# Mutating a minibinder against a Micrococcales UPF0225 protein

The target, UPF0225 protein GCM10011492_24180 from Micrococcales, or possibly one domain of it: MSRIQATATEVSRPPEKAMPTRSPTGMEFKTFDTAQQPKGSGTVVVGRSTVWTMSTDDLCPCGSGKAYDDCCGPLLATEELASTAEQLMRSRYTAYFYGNREHLWRTWHPRTRPAEVTVDPSTTWTALRILDVRDGGPDDDTGVVEFVASYDGGELRERSRFAKRGGRWFYLDEES

The starting binder, a 72-residue minibinder: QIKFKDNIKYVEINGKKFEIRKEDLEVQDEEEDYLMVVVRVEIEPGKYVYVYGYVEENGEIYIDAVYRKKIQ

Folding the sequences together gives this model.
């Protein structure tokens, strides 16, 4: 059972955090309205010979070490697909982090997807660590990712199965 | 947003409704109990999105995602 999904039974429709809008221009991203601060700055660093506008330099919540716009952002914005099971896993964690139910829905295998995807807005995710990856490469059709997702008050460890169908990676279920 | 009505299948994108017709679907893959499908929808002149879904054995169409670029 995916612990990330464990809160799926609850949700009345509180206002969801708005997702950062990913854009090559960065200016659309800065207009992203969320209860949290916008993901980045439209202000360039002082001391440069050229001023440019930047949307954000926030690191991706998934812990990859990359900026959100260079990591999970394009996936959540429906601009790109995950190339590997691990990339999909990271993007689904980031979706839980921001409360992006649409990304969770469209990346959940239809056979195993719950009737309704919900995200508990009171859960504060703080870290993701990938422990193991079995298959799930660009040329594979199946994969397993084992991870620990940390939150205020605890951790969730899970081995998640993934399948690629029609060129799209999907979360299937927890490996038992 | 994705919505269904009666026996007419359509998707709502940017507040506009676009009809999804079975003959326009492109099969991308097959699972045990359903076909995975896609159709390109022109939402504004010259602007397209790709609507993904699946068709069950009984012929019912379910829409599950909208992407700005065709995948693969």
């Amino acid at each position: 059972m995916s612990r990330i999904q464990a809160t799926a039974t609850e949700v009345s429709r509180p206002p969801e955090k708005a997702m950062p809008t990913r854009s090559p221009t960065g200016m659309e991203f800065k207009t992203f309205d969320t209860a949290q601060q916008p993901k980045g700055s439209g202000t360039v660093v002082v001391g440069r010979s050229t001023v440019w506008t930047m949307s954000t330099d926030d690191l991706c919540p998934c812990g990859s070490g990359k900026a959100y716009d260079d990591c999970c952002g394009p996936l959540l914005a429906t601009e790109e697909l995950a190339s590997t099971a691990e990339q999909l896993m990271r993007s689904r964690y980031t979706a839980y982090f921001y409360g992006n139910r649409e990304h969770l829905w469209r990346t959940w295998h239809p056979r195993t997807r719950p009737a309704e995807v919900t995200v508990d807005p009171s859960t504060t995710w703080t870290a993701l660590r990938i422990l193991d990856v079995r298959d799930g490469g660009p040329d594979d059709d199946t994969g397993v990712v084992e991870f620990v997702a940390s939150y205020d008050g605890g951790e969730l460890r899970e081995r998640s199965r993934f399948a690629k169908r029609g060129g799209r990676w999907f979360y299937l279920d927890e490996e038992s | 947003q994705i919505k269904f009505k009666d026996n007419i299948k359509y998707v709502e994108i940017n507040g506009k409704k676009f009809e999804i017709r079975k003959e326009d679907l492109e099969v991308q893959d097959e699972e045990e109990d359903y076909l995975m499908v896609v159709v390109r929808v022109e939402i504004e002149p010259g602007k397209y999105v790709y609507v993904y879904g699946y068709v069950e054995e009984n012929g019912e169409i379910y829409i599950d995602a909208v992407y700005r670029k065709k995948i693969q």

The site on the target was rich in arginine. It included helical Arg106, a loop carrying His109, Pro110 and Arg111, the turn from Arg165 through Gly166 to Arg168, and a loop from Thr78 to Leu81. The binder met it mainly with strands 3 to 6 and its C-terminal tail.

All structures and binding changes here were computed, and none was measured. Each variant was compared with the reference, the best design up to that point.

## The binder's N-terminal half

N14D changed a binder loop asparagine that had no steady contact with the target. The variant's predicted grip was no tighter or looser than before. Asp14 found no partner either, which probably explains the indifference, although the binder shifted and its Glu31 lost a salt bridge to the target's Arg111. The starting design remained the reference.

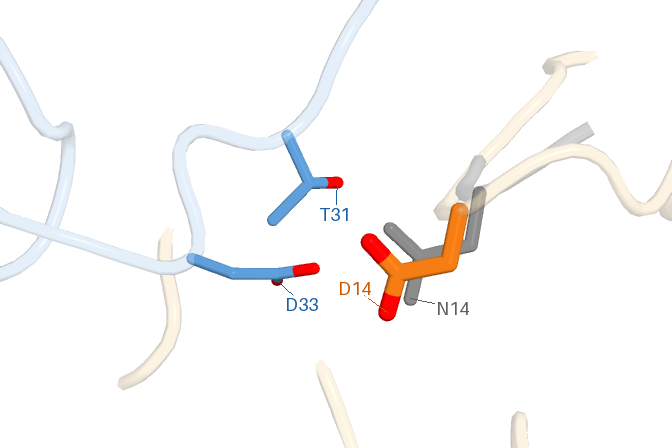
N14D with target Thr31 and Asp33, the old binder laid onto the new position; the old side chain is gray, the new one orange and target residues blue. Only one of the repeated predictions is pictured each time, with dashes for its possible hydrogen bonds; only those that persist from model to model count as bonds in the text.

Q28L replaced a glutamine on binder strand 3 that only grazed the target's Gly166. With this mutation, predicted binding went up. Leu28 settled against Gly166, plausibly because a glycine leaves backbone exposed for a nonpolar side chain to cover. The binder also moved, its Tyr67 gaining a hydrogen bond to target Arg106 and its Lys69 a salt bridge to target Glu80, so the benefit may not have been purely local. This became the reference.

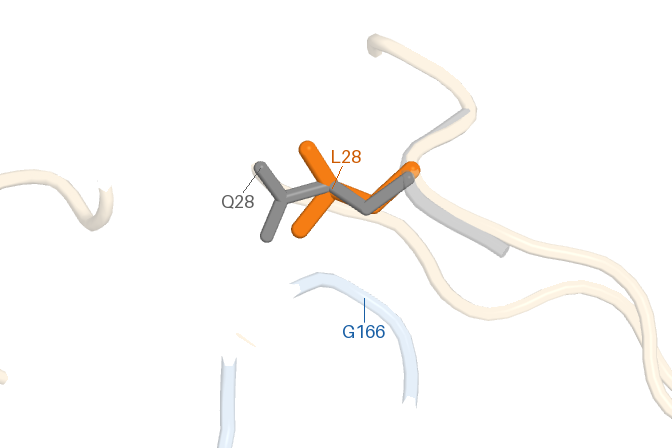
Q28L with target Gly166, the old binder laid onto the new position.

E12D shortened a glutamate on binder strand 1 whose backbone was hydrogen-bonded to that of the target's Lys30. Placed in the reference, it left modelled binding about where it was. The binder shifted and Asp12 made no lasting contact, suggesting that this backbone bond was dispensable here. The mutation was not kept.

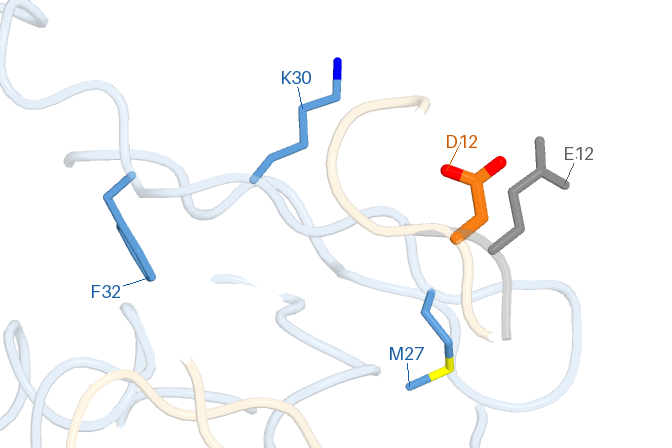
E12D with target Met27, Lys30 and Phe32.

## Binder strands 3 and 6

Y62R exchanged a strand 6 tyrosine that lay against the target's Lys39. This form of the binder was predicted to grip far less tightly and was dropped. It could not be placed on the target with confidence, so I could only guess at the cause. The ring may have supported the binder's own sheet, and a positive charge would be an awkward neighbour for target Lys39 and Arg113.

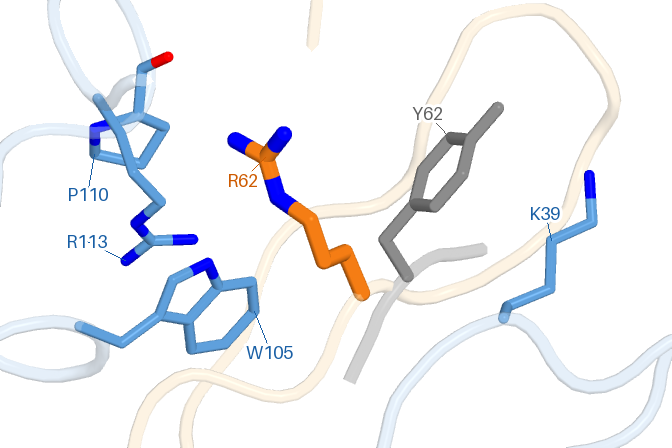
Y62R with target Lys39, Trp105, Pro110 and Arg113, the variant laid onto the earlier design's position.

D29N turned an acid on binder strand 3 into its amide. Asp29 had rested against the target's Arg165 and Gly166 and hydrogen-bonded to the Gly166 backbone. With D29N in place, the target was predicted to be engaged far worse than by the reference, which stood. No reliable complex emerged. Since the two side chains are nearly the same size, the carboxylate itself probably mattered, as a strong hydrogen-bond acceptor beside a positively charged turn.

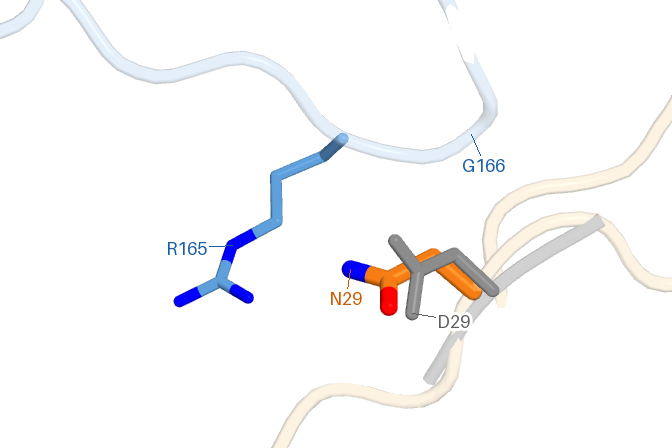
D29N with target Arg165 and Gly166, the variant laid onto the earlier design's position.

E31D and A65M came together. On binder strand 3, Glu31 had hydrogen-bonded to target His109 and formed salt bridges with Arg111 and Arg165; on strand 6, Ala65 had touched only target Arg106. The double variant's predicted grip was tighter than before, and both mutations entered the reference.

Asp31 preserved those polar links, while Met65 reached across the target's Thr78, Leu81, Arg106 and Arg168. Methionine suits such a patch, being flexible enough to lie along a leucine and the aliphatic stems of arginines. As the binder shifted, its Tyr54 gained a hydrogen bond to target Arg113 and its Arg68 bonded to target Glu79 and Glu80, while its Tyr52, Asp64 and Tyr67 each gave up an interaction. Neither mutation was tried alone, so I could not divide the credit.

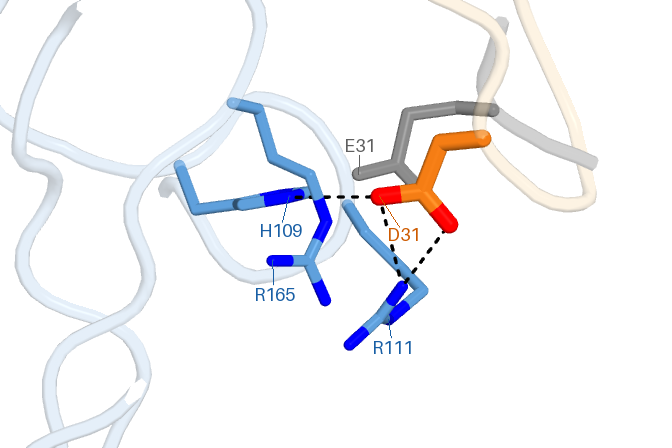
E31D with target His109, Arg111 and Arg165.

## Binder strand 1, its loop and the target's Gly166 turn

N14D was tried again in this new background, where the binder's Asn14 still had no steady partner. Predicted binding stayed essentially flat, and the reference was unchanged. Asp14 again made no lasting contact. A shift brought binder Ile63 against target Phe29 and drew binder Tyr67 away from target Glu80, apparently with little net effect.

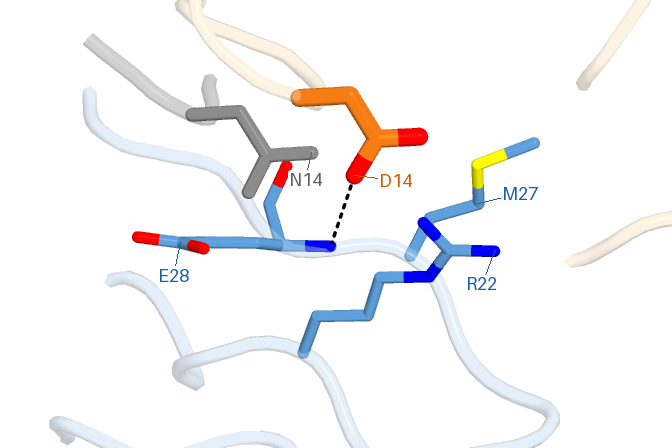
N14D with target Arg22, Met27 and Glu28.

D29P removed the binder aspartate that still touched the target's Gly166 and hydrogen-bonded to its backbone. Placed in the reference, it made modelled binding far weaker and was discarded. No dependable arrangement was found. Proline can distort a strand, but as asparagine had fared badly too, the simplest shared explanation was loss of the carboxylate.

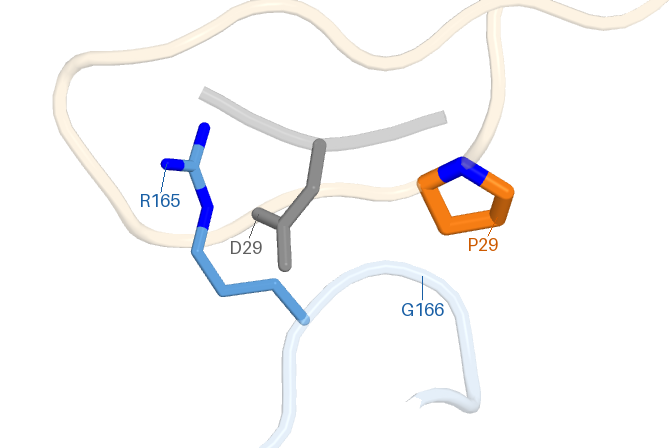
D29P with target Arg165 and Gly166.

Y10R and E12I altered binder strand 1 together. Tyr10 had no steady contact, and Glu12 leaned on the target's Lys30. This form was predicted to grip far less tightly and was not kept. Its position on the target was uncertain, and neither mutation could be blamed individually. The pair removed an aromatic ring and made the binder more positive, which might have unsettled the strand or its approach to a basic site.

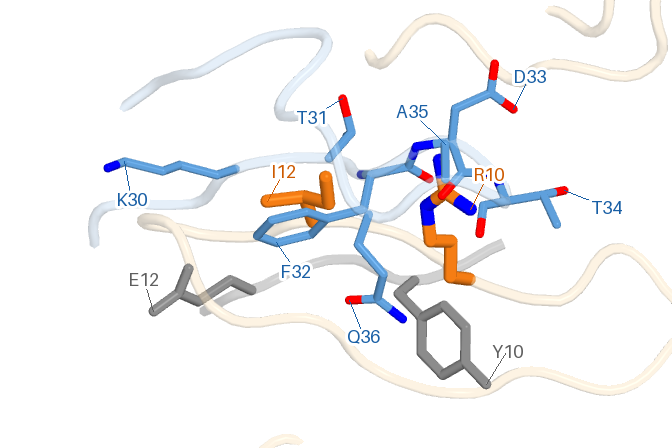
Y10R and E12I with target Lys30 through Gln36, the variant laid onto the earlier design's position.

## The patch around target Leu81

M65V shortened the binder methionine that spanned the target's Thr78, Leu81, Arg106 and Arg168. With valine in place, the target was predicted to be engaged far worse than by the reference. Val65 still touched Thr78 and Arg106 but fell short of Leu81 and Arg168, and binder Arg68 lost its bonds to target Glu79 and Glu80. New contacts from binder Lys9, Met36 and Val49 did not make up for this. Being hydrophobic was apparently not enough without the reach, and Met65 stayed.

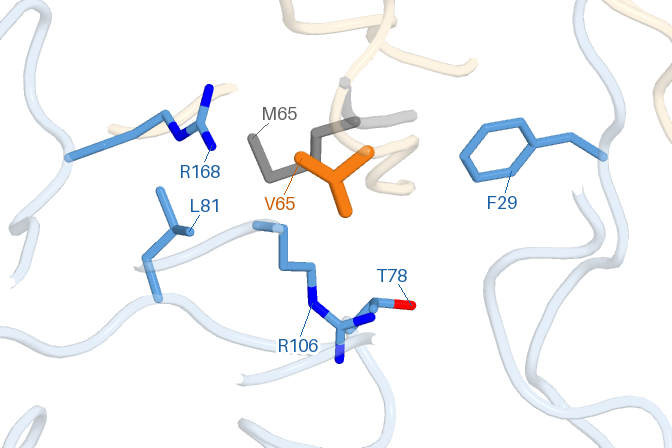
M65V with target Phe29, Thr78, Leu81, Arg106 and Arg168.

M65D put an acid in place of the same bridging methionine. The variant's predicted grip was far looser than before, so it too was set aside. There was no trustworthy placement to inspect. The nearby target arginines might seem to invite aspartate, but it is short, like valine, and would probably be costly to bury beside Leu81.

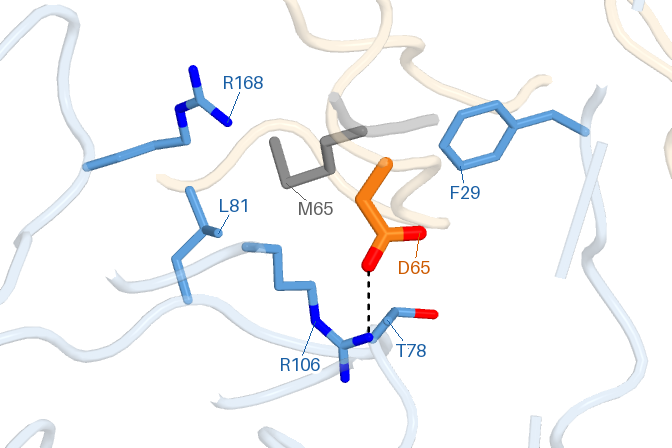
M65D with target Phe29, Thr78, Leu81, Arg106 and Arg168.

I71E changed an isoleucine in the binder's tail that nestled against the target's Leu81, Gly167 and Arg168. Predicted binding went down sharply, and Ile71 was retained. The variant had no convincing docked position. I inferred that the tail supplied nonpolar cover to the same patch as Met65, which a possible salt bridge to Arg168 could not replace.

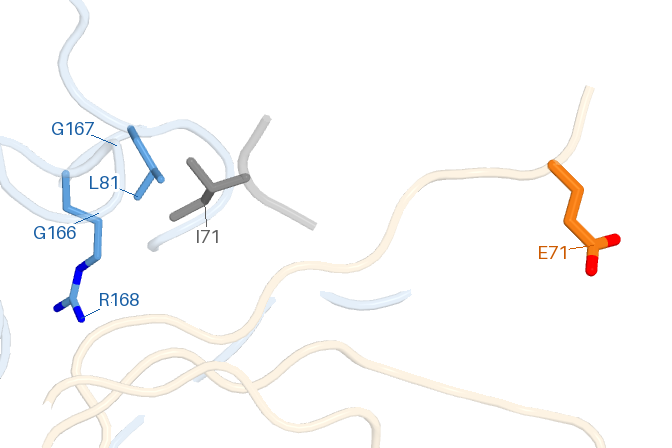
I71E with target Leu81, Gly166, Gly167 and Arg168, the variant laid onto the earlier design's position.

Y67D replaced a strand 6 tyrosine lying across the target's Thr78, Glu80 and Leu81. Placed in the reference, it shifted modelled binding far in the unfavorable direction and was dropped. Again the complex was poorly defined. Aspartate would remove a broad ring surface and bring negative charge toward target Glu79 and Glu80, either of which could have hurt.

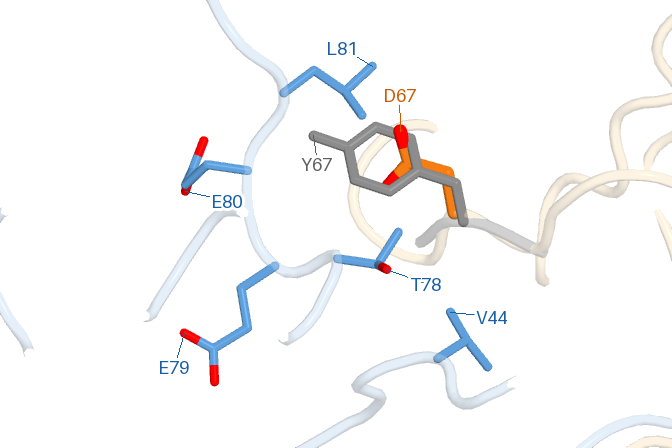
Y67D with target Val44 and Thr78 through Leu81, the variant laid onto the earlier design's position.

## Around target His109 and Arg165

M36Y exchanged a methionine on binder strand 4 that touched the target's Arg165 and Phe170. This form was predicted to grip more tightly and became the reference. Tyr36 gave up Phe170 but stayed against Arg165 and hydrogen-bonded to target His109, while binder Asp31 lost its own bond to that histidine. The binder shifted, forming salt bridges from its Asp33 to target Arg111 and its Asp64 to target Arg113. Tyrosine probably suited the spot by offering both a flat face for the arginine and a hydroxyl for the histidine.

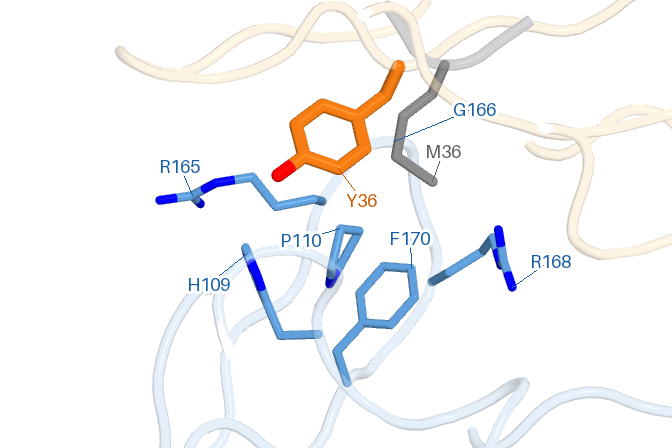
M36Y with target His109, Pro110, Arg165, Gly166, Arg168 and Phe170.

D31Y and Y62N were made together. The binder's Asp31 had held a salt bridge to target Arg165, whereas its Tyr62 now had no steady contact. With both in place, the target was predicted to be engaged far worse than by the reference, and neither was kept. No credible complex was obtained. Losing the acid was a plausible cause, but the earlier Y62R result made loss of the Tyr62 ring a suspect as well.

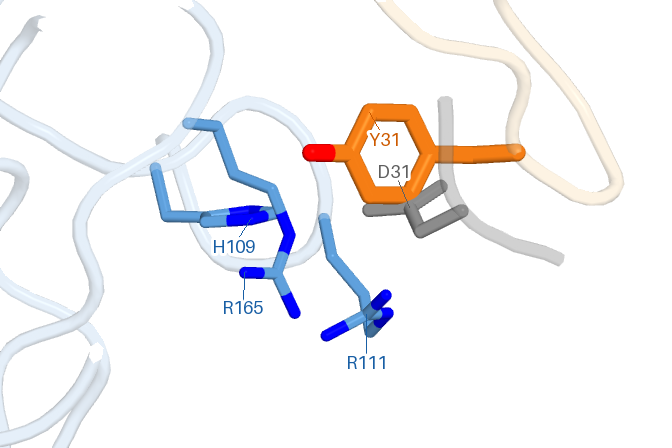
D31Y with target His109, Arg111 and Arg165, the variant laid onto the earlier design's position.

## What this target wants from a binder

The best design carried Q28L, E31D, M36Y and A65M. It was predicted to bind far better than the start, with a confidently modelled interface.

Its sequence: QIKFKDNIKYVEINGKKFEIRKEDLEVLDEDEDYLYVVVRVEIEPGKYVYVYGYVEENGEIYIDMVYRKKIQ

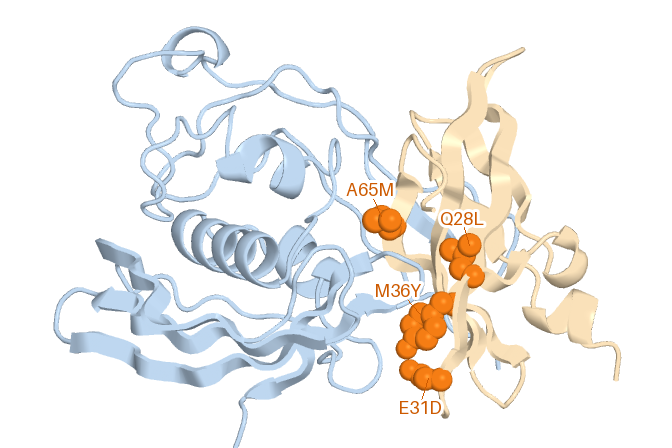
The whole final complex, with the target pale blue, the binder pale orange and the side chains that differ from the start as orange spheres.

The predictions favored nonpolar cover over the target's Leu81 patch: a long, flexible methionine at binder position 65, an aromatic ring at 67 and an aliphatic side chain at 71. At the target's Arg165 turn and His109, they favored leucine at binder position 28, aspartate at 29 and tyrosine at 36, with an acid at 31 in every reference. Binder Asp33 and Asp64 paired with further arginines, and binder strand 1 ran along target Lys30 to Phe32 through backbone hydrogen bonds. Aspartate at binder position 12 or 14 made little predicted difference.

The predictions argued against shortening Met65, replacing Asp29 even with asparagine, or swapping Tyr62 for arginine. They also argued against acids at binder positions 65, 67 and 71: despite the site's many arginines, the surface around Leu81 appeared to want hydrophobic contact more than complementary charge.